Mutating a nanobody against a Frankiales protein

The target is a mycothiol-dependent maleylpyruvate isomerase metal-binding domain-containing protein from a Frankiales bacterium, possibly one domain of it: MSEEPVDLLRRESRSLVQRLRLWTPARWAAGAEPYGTRADLVRHLAQALADTAARLEGQPLRDLPRLDDLGVADQLAVVSDDLVRVRPAEHLTRAVTAHLLLHRRDLLGEDVPPGLAAALGLDDVVAAGTTICEESGRTPLGRT

The starting binder is a 112-residue nanobody: EVQLVESGGGLVQAGGSLRLSCVASGIDVLLYEMAWYRQPPGNERDWVATIVLDSTYYADSVKGRFTVSRDNAKNTLYLQMNSLEPEDTATYYCWDRSRRIWGQGTLVTVSS

A model of the two together, with the target as the first chain:
């Protein structure tokens, strides 16, 4: 049975938020280049979701307030719920969900399930975390 | 099969502009976090800019001068480089963070 794209987005964002609410401060402070820390990675994701919702609503882009690390999961929840309410077109909803799942893979070290990856148009290599080329090992210059 | 092919590099005078392109095949660039990196001669690759959905992020050294954008219909990433400085001389790479794959690079040389 196919799930509506916006319902999948809602489920996957809430699942990620539930996992992140369990994180210790040390886990949030761990590295996630090029963003700096894992908290910064999630701040970046939250900002991208907020920007997406603002554009769909014809609103100006605004920087999200910078919260302490332990507030970042709730910020992600808020911006995810806002985007779900806007009901983006199917292709954009799938793109947002793909970004969420790839960030989840990076944050949690868990592969994207192949059936879910196929539903979103992700290829098997990206879904399984397989690297086609070696990463240079270069640390990005800085956080934004 | 996934390929990233950069183009648009060349020799330009300081203060000039260039637009780099990265044509992707085998992936939909909207679905992935895409970035530009650069490798100055004899140095390691440095992050330049990232695009995620509609959000863009820049290294401090290029803010206000460089703009990353995406054309979904052409499956192409762009880097508009204005007010170029000799320190911007590097090979520029398109990069897909999700697969950690690189294009072959395009050389930009900025003469003083």
């Amino acid at each position: 049975m196919s799930e509506e794209p916006v319902d999948l987005l809602r489920r996957e964002s809430r699942s990620l938020v539930q996992r992140l609410r369990l994180w210790t401060p040390a886990r949030w402070a761990a590295g996630a280049e090029p963003y700096g820390t894992r908290a910064d990675l999630v701040r970046h994701l939250a900002q991208a979701l907020a920007d997406t919702a603002a554009r769909l609503e014809g609103q100006p882009l605004r920087d999200l307030p910078r919260l302490d690390d332990l507030g970042v999961a709730d910020q992600l929840a808020v911006v995810s719920d806002d985007l779900v309410r806007v009901r983006p077109a199917e292709h954009l909803t799938r793109a947002v969900t793909a970004h969420l799942l790839l960030h989840r893979r990076d944050l949690l070290g868990e592969d994207v399930p192949p059936g879910l990856a196929a539903a979103l148009g992700l290829d098997d290599v990206v879904a399984a975390g397989t690297t086609i080329c070696e990463e240079s090992g270069r640390t990005p210059l800085g956080r934004t | 099969e996934v390929q990233l092919v950069e183009s648009g590099g060349g020799l330009v005078q300081a203060g000039g502009s260039l637009r780099l392109s990265c044509v992707a095949s085998g992936i939909d660039v909207l679905l992935y976090e895409m970035a530009w990196y650069r490798q100055p001669p004899g140095n390691e690759r440095d992050w330049v800019a990232t695009i995620v959905l509609d959000s863009t992020y820049y290294a401090d050294s290029v803010k206000g001068r460089f703009t990353v954008s995406r054309d979904n219909a052409k499956n192409t990433l762009y880097l508009q480089m204005n007010s170029l400085e000799p320190e911007d001389t590097a090979t520029y790479y398109c990069w897909d963070r999700s697969r950690r794959i690189w294009g072959q690079g395009t050389l930009v040389t900025v003469s003083s």

The site is largely helical, including the target's His44, Ala48, Arg55, Ala95, His99 and Asp106, with loop residues such as Tyr35 and Leu122 alongside. The nanobody meets it mainly through its three binding loops, CDR1 to CDR3, and is numbered sequentially rather than by an antibody scheme. Every structure and outcome here is predicted, and none is measured.

What does proline in place of the binder's Glu33, in CDR1, do?

Result: The modelled interface improves. Glutamate hydrogen-bonds to the target's Tyr35, whereas proline rests against His99 and Leu102, which plausibly suit a small nonpolar ring. The binder shifts, bringing CDR3 against the target's Val125 and Val126. This candidate becomes the running best.

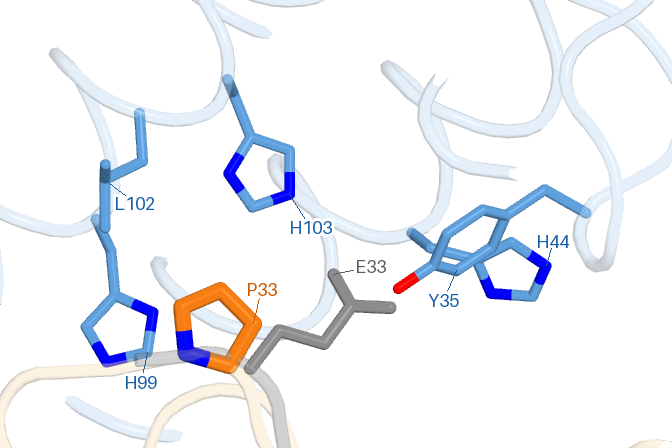
Proline in place of Glu33 near Tyr35, His99 and Leu102, with the old side chain gray, the new one orange and target residues blue. Each close-up shows one of several predicted models, with close polar atoms joined by dashes; some don't hold up in repeat predictions, and the text doesn't count them.

How does lysine in place of Arg100, in the binder's CDR3, fare?

Result: The modelled interface deteriorates sharply. Arginine touches the target's Val126 and hydrogen-bonds to Thr130, while lysine finds no lasting partner and the binder docks differently. Positive charge alone seems insufficient, and the mutation is dropped.

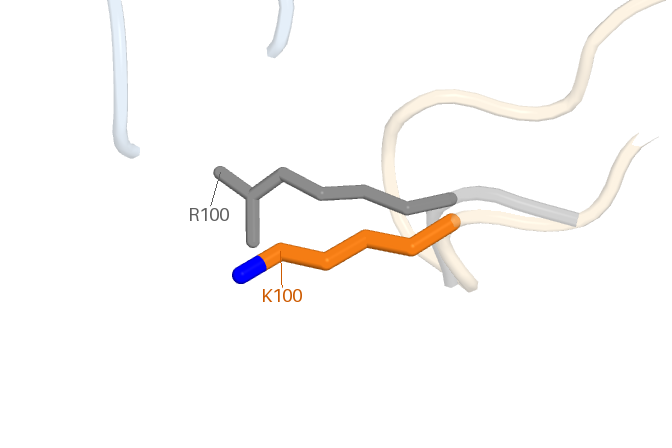
Lysine in place of Arg100, with the old binder overlaid on the new pose.

What about valine in place of the binder's Leu30, in CDR1?

Result: There is a large deterioration in the modelled interface. Leucine lies against the target's Ala95, and its backbone hydrogen-bonds to His99. The shorter valine only grazes them, and the shifted binder loses its salt bridge to the target's Arg55. Leucine stays.

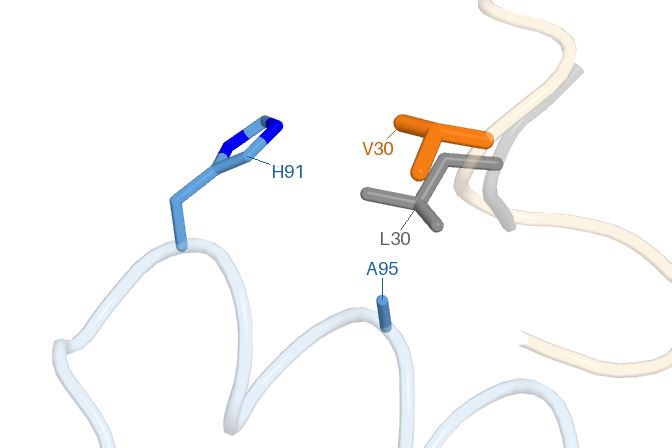
Valine in place of Leu30, beside the target's His91 and Ala95.

The next candidate has histidine in place of Tyr32 in CDR1 and isoleucine in place of Val52 in CDR2. How does it compare?

Result: The modelled interface improves, and both mutations join the running best. Histidine gives up tyrosine's hydrogen bond to the target's Gly121 backbone and makes only faint contact. Isoleucine keeps valine's partners, Ala48, His99 and His103, perhaps filling the space better. Elsewhere, the binder's Arg97 gains a hydrogen bond to the target's Tyr35, though the Arg55 salt bridge goes. Neither mutation can be credited alone.

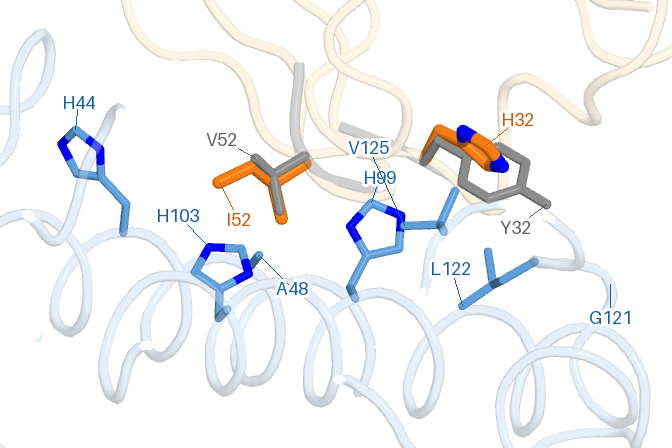
Isoleucine in place of Val52 and histidine in place of Tyr32, with the target's Ala48, His99, His103 and Leu122.

What happens with phenylalanine in place of the binder's Leu31, in CDR1?

Result: The modelled interface deteriorates greatly. Leucine sits on the target's Ala95 and Ala98, but the ring ends up against Arg55 and Leu92 in a different docking arrangement. This candidate is set aside.

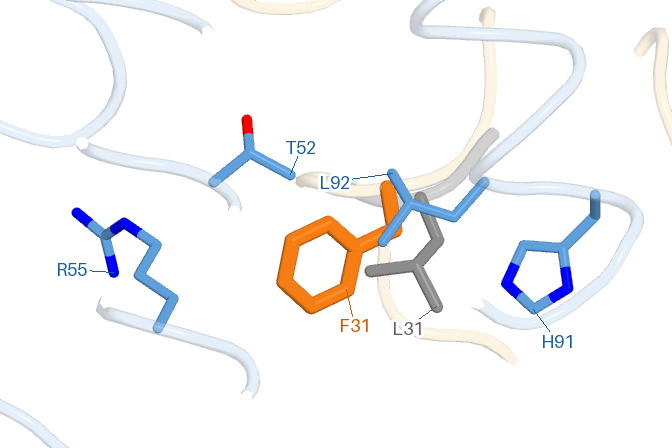
Phenylalanine in place of Leu31 near the target's Arg55 and Leu92, with the old binder overlaid on the new pose.

What follows from phenylalanine in place of Asp54, in CDR2, together with lysine in place of Arg100?

Result: The modelled interface holds about level. Aspartate contacts the target's Arg55, while the ring spreads across Thr52, Arg55 and Leu92. Lysine touches the target's Thr131 but lacks the salt bridge to Asp106 and the hydrogen bond to the Ala127 backbone that arginine now makes. Gain and loss may cancel, and neither mutation is kept.

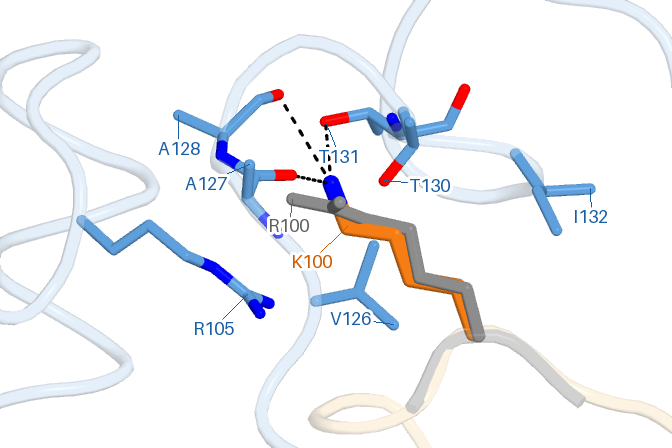
Lysine in place of Arg100, near the target's Arg105, Ala127 and Thr131.

And lysine in place of Arg100 by itself, on the present running best?

Result: The modelled interface deteriorates severely. Lysine holds no steady contact, and the binder shifts, losing hydrogen bonds to the target's Asp51 and Arg55. Arginine stays, and the comparison suggests that Phe54 offsets this loss in the previous candidate.

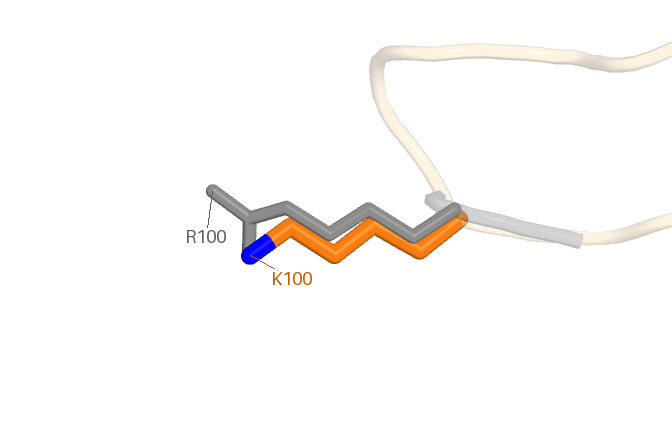
Lysine in place of Arg100, with the old binder superimposed on the new pose.

How does the binder respond to serine in place of His32 and valine in place of Arg100?

Result: A steep deterioration of the modelled interface follows. Neither new residue engages the target consistently, and the binder sits differently. Valine cannot form a salt bridge to the target's Asp106, a likely cost, though serine may contribute. Both are discarded.

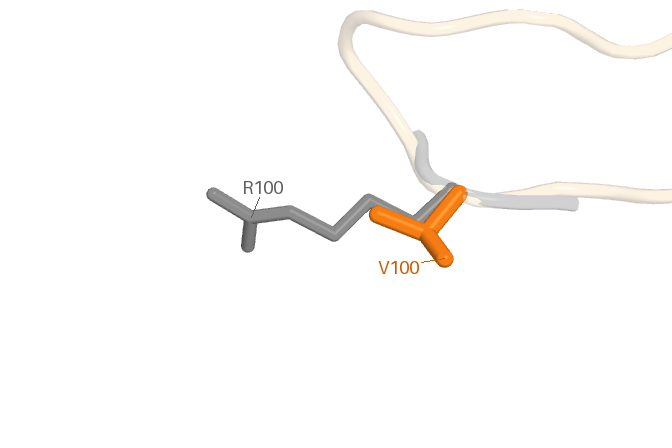
Valine in place of Arg100, with the old binder laid over the new pose.

What does valine in place of the binder's Arg97, in CDR3, do?

Result: The modelled interface deteriorates heavily. Arginine hydrogen-bonds to the target's Tyr35 and His103, leans on Ile132 and pairs with Asp106. Valine has neither the reach nor the polar groups for this, and meets only Gly121 in a changed pose. Arginine remains.

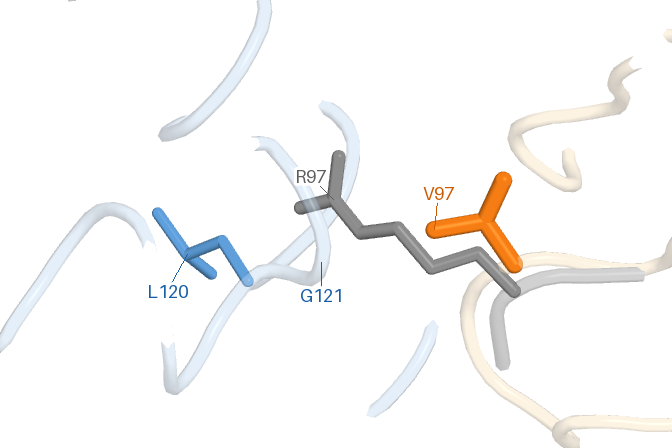
Valine in place of Arg97 near the target's Leu120 and Gly121, with the old binder overlaid on the new pose.

What about threonine in place of Ile52 and glycine in place of Ser55, both in CDR2?

Result: The modelled interface deteriorates drastically, and the binder cannot be placed with confidence. Threonine offers less nonpolar surface for the target's Ala48, His99 and His103, and glycine lacks serine's hydroxyl for bonding to Asp51. Either could be responsible, and neither is kept.

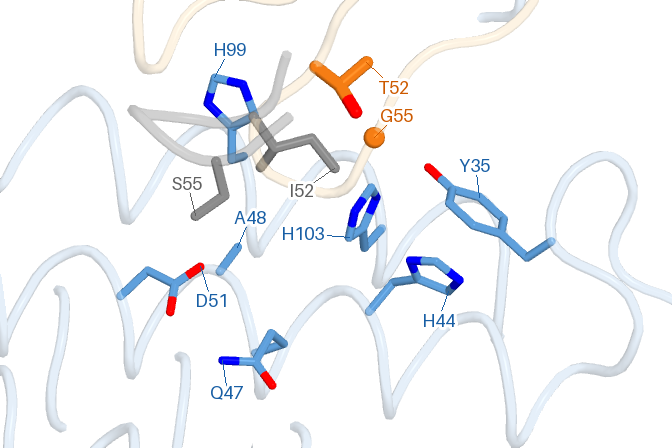
Threonine in place of Ile52 and glycine in place of Ser55, with the target's Ala48, Asp51, His99 and His103.

Another candidate carries valine in place of Pro33, alanine in place of Leu53 in CDR2, and lysine in place of Arg100. How does it fare?

Result: The modelled interface deteriorates by a wide margin, and the binder docks another way. Valine meets the target's Ala95 instead of His99 and Leu102. Alanine loses leucine's hold on Ala95 and Val96, and lysine has no stable partner. The causes cannot be separated, and all are dropped.

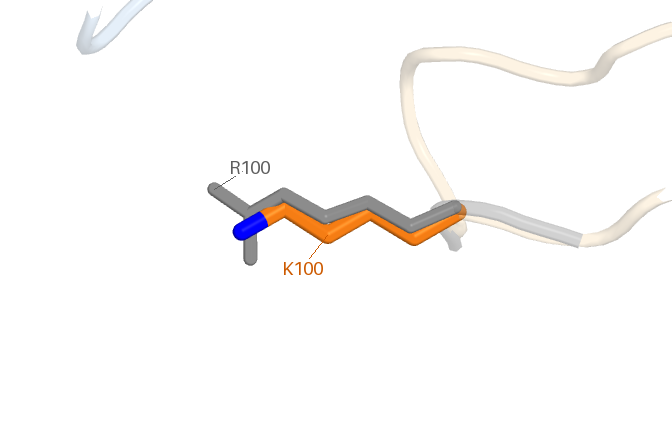
Lysine in place of Arg100, with the old binder set onto the new pose.

What comes of asparagine in place of Leu30, methionine in place of Leu53 and phenylalanine in place of Tyr57 in CDR2?

Result: The modelled interface again deteriorates greatly, so the running best stands. Methionine reaches the target's Ala48 and Leu49, and phenylalanine trades a hydrogen bond to the His44 backbone for contact with Gln47. Asparagine merely brushes Ala95 and His99, echoing valine at this position, which makes it a plausible cause.

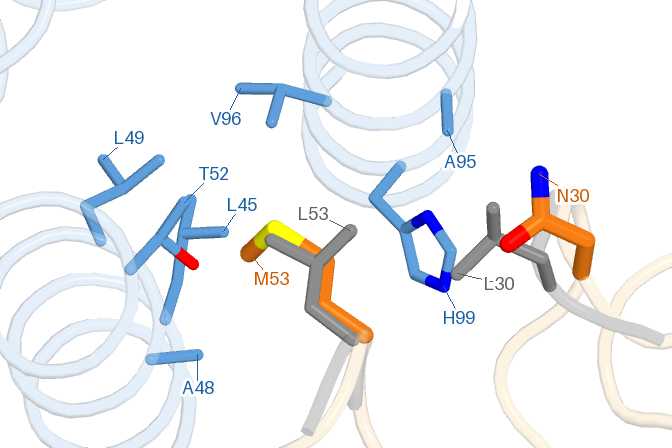
Methionine in place of Leu53 and asparagine in place of Leu30, near the target's Leu49, Ala95, Val96 and His99.

What happens with phenylalanine in place of each of Leu31, Asp54 and Tyr57?

Result: The modelled interface improves, making this the running best. Phe31 keeps leucine's contacts with the target's Ala95 and Ala98 and adds His91 and Arg94. Phe54 covers Thr52, Arg55 and Leu92, and Phe57 lies against His44 and Gln47. Alone, Phe31 ends up on Arg55 and Leu92, so Phe54 may help by occupying that patch, though no candidate isolates this.

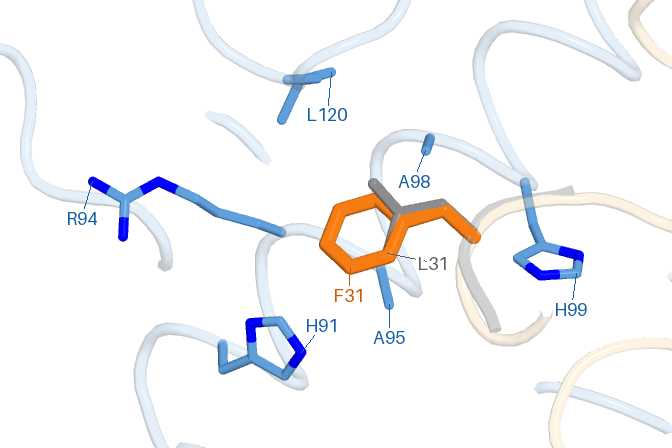
Phenylalanine in place of Leu31, with the target's His91, Arg94, Ala95 and Ala98.

How about asparagine in place of both Ser55 and Arg97, with arginine in place of Ser98 in CDR3?

Result: The modelled interface deteriorates, and the binder shifts. Asn55 hydrogen-bonds to the target's His44 instead of Asp51, and Arg98 adds a bond to the Leu122 backbone. Asn97, however, loses arginine's bonds to Tyr35, His103 and Asp106, which probably outweighs those gains. None is carried forward.

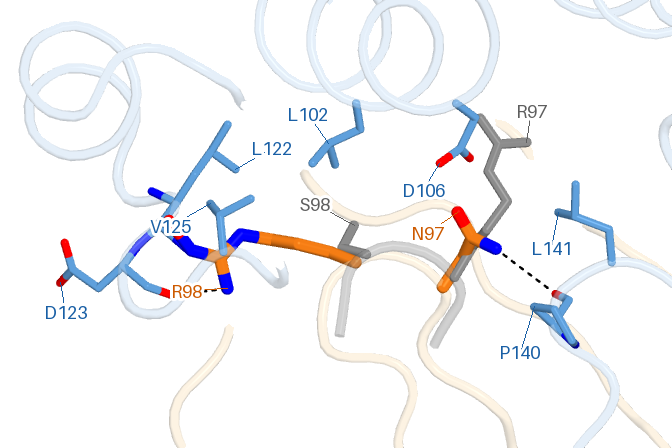
Arginine in place of Ser98 and asparagine in place of Arg97, near the target's Leu102, Asp106, Leu122 and Val125.

What does arginine in place of the binder's Leu30 do?

Result: The modelled interface deteriorates. Arginine only skims the target's His91, Ala95 and His99, without the backbone hydrogen bond. Leucine stays, apparently fitting this spot better than shorter, polar or charged side chains.

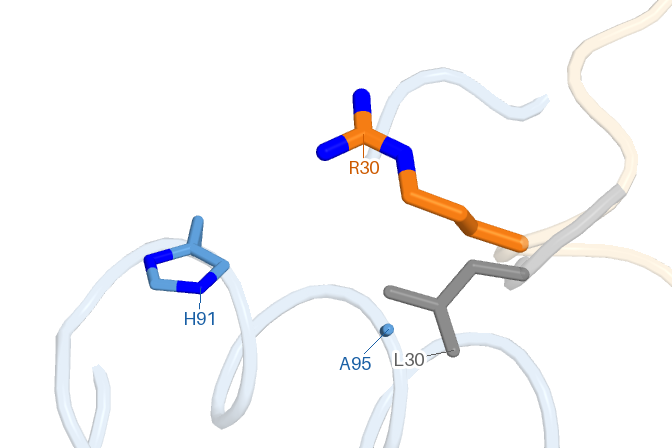
Arginine in place of Leu30, beside the target's His91 and Ala95.

What follows from aspartate in place of Leu53, histidine in place of Phe57 and alanine in place of Arg99 in CDR3?

Result: The modelled interface deteriorates sharply, with no reliable placement of the binder. Aspartate would bring charge against the target's nonpolar Ala95 and Val96, histidine puts a more polar ring beside His44, and alanine removes a salt bridge to Asp124. Any of these could matter, and all are dropped.

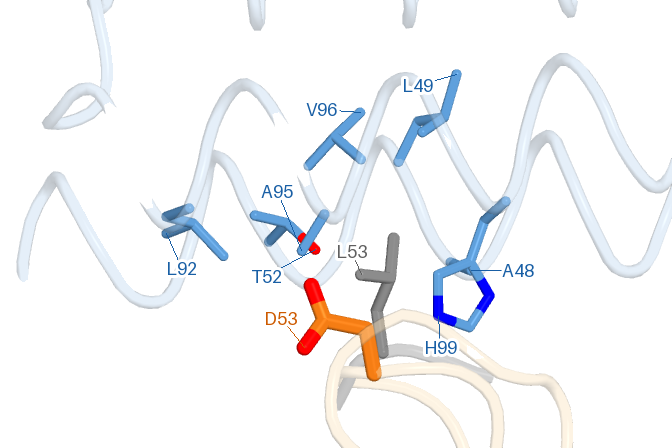
Aspartate in place of Leu53 near the target's Ala95, Val96 and His99, with the variant overlaid on the earlier pose.

How does asparagine in place of the binder's Ser55 fare alone?

Result: The modelled interface is essentially unchanged, and serine stays. A hydrogen bond to the target's His44 backbone replaces the one to Asp51. This suggests that the earlier deterioration with Asn55 comes from the accompanying CDR3 mutations.

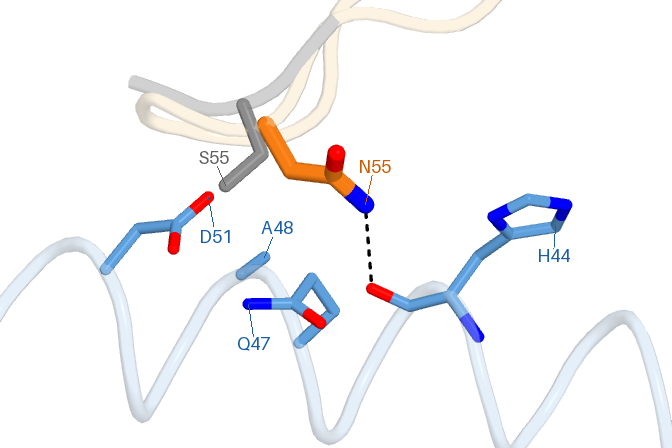
Asparagine in place of Ser55, with the target's His44, Gln47, Ala48 and Asp51.

What about proline in place of Asp28 in CDR1, isoleucine in place of Leu53 and alanine in place of Ser98?

Result: The modelled interface stays much the same, and none is adopted. Proline loses only a faint touch on the target's His91. Isoleucine gives up Ala95 but keeps Val96 and His99, while alanine retains Leu102 and the backbone bond to Arg105 and adds Val125.

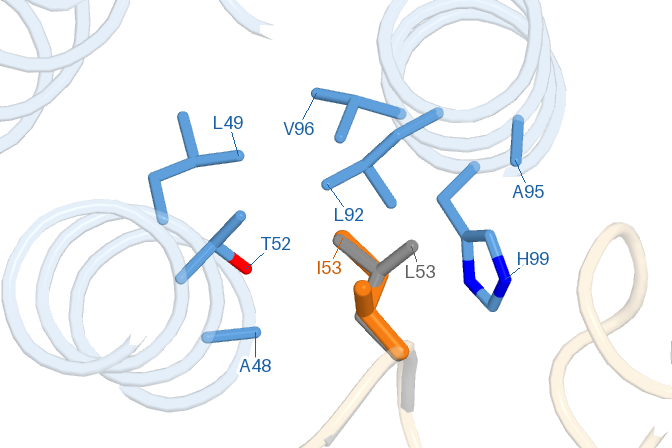
Isoleucine in place of Leu53, near the target's Ala95, Val96 and His99.

The best design overall carries Phe31, His32, Pro33, Ile52, Phe54 and Phe57, and its confidently modelled interface is greatly improved over the start: EVQLVESGGGLVQAGGSLRLSCVASGIDVLFHPMAWYRQPPGNERDWVATIILFSTFYADSVKGRFTVSRDNAKNTLYLQMNSLEPEDTATYYCWDRSRRIWGQGTLVTVSS

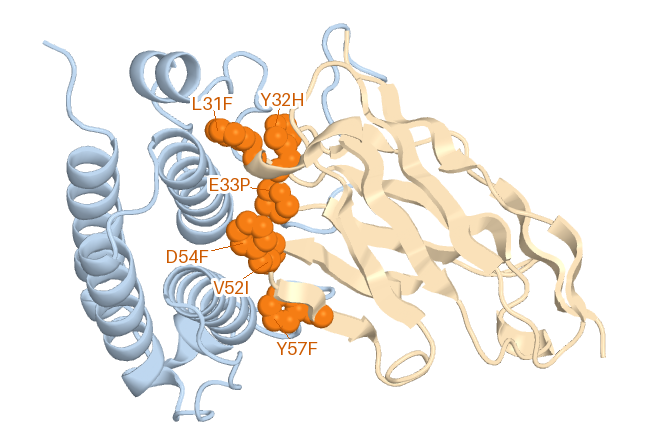
The whole final complex, with the target pale blue, the binder pale orange and the side chains that differ from the start as orange spheres.

Against this target, the predictions favor nonpolar side chains along the helices around Ala48, Ala95 and His99: on the binder, leucine at 30, proline at 33, isoleucine at 52, and leucine or isoleucine at 53. They favor phenylalanines at 31, 54 and 57 as a set, while serine or asparagine serves at 55. In CDR3 they favor arginine at 97 and 100, both paired with the target's Asp106, and the best design also keeps Arg99 against Asp124.

The predictions argue against replacing Leu30 or Arg97, substituting lysine for Arg100, or introducing Phe31 alone. Small or polar residues at 52 and 53 also look unfavorable, though they appear only alongside other mutations.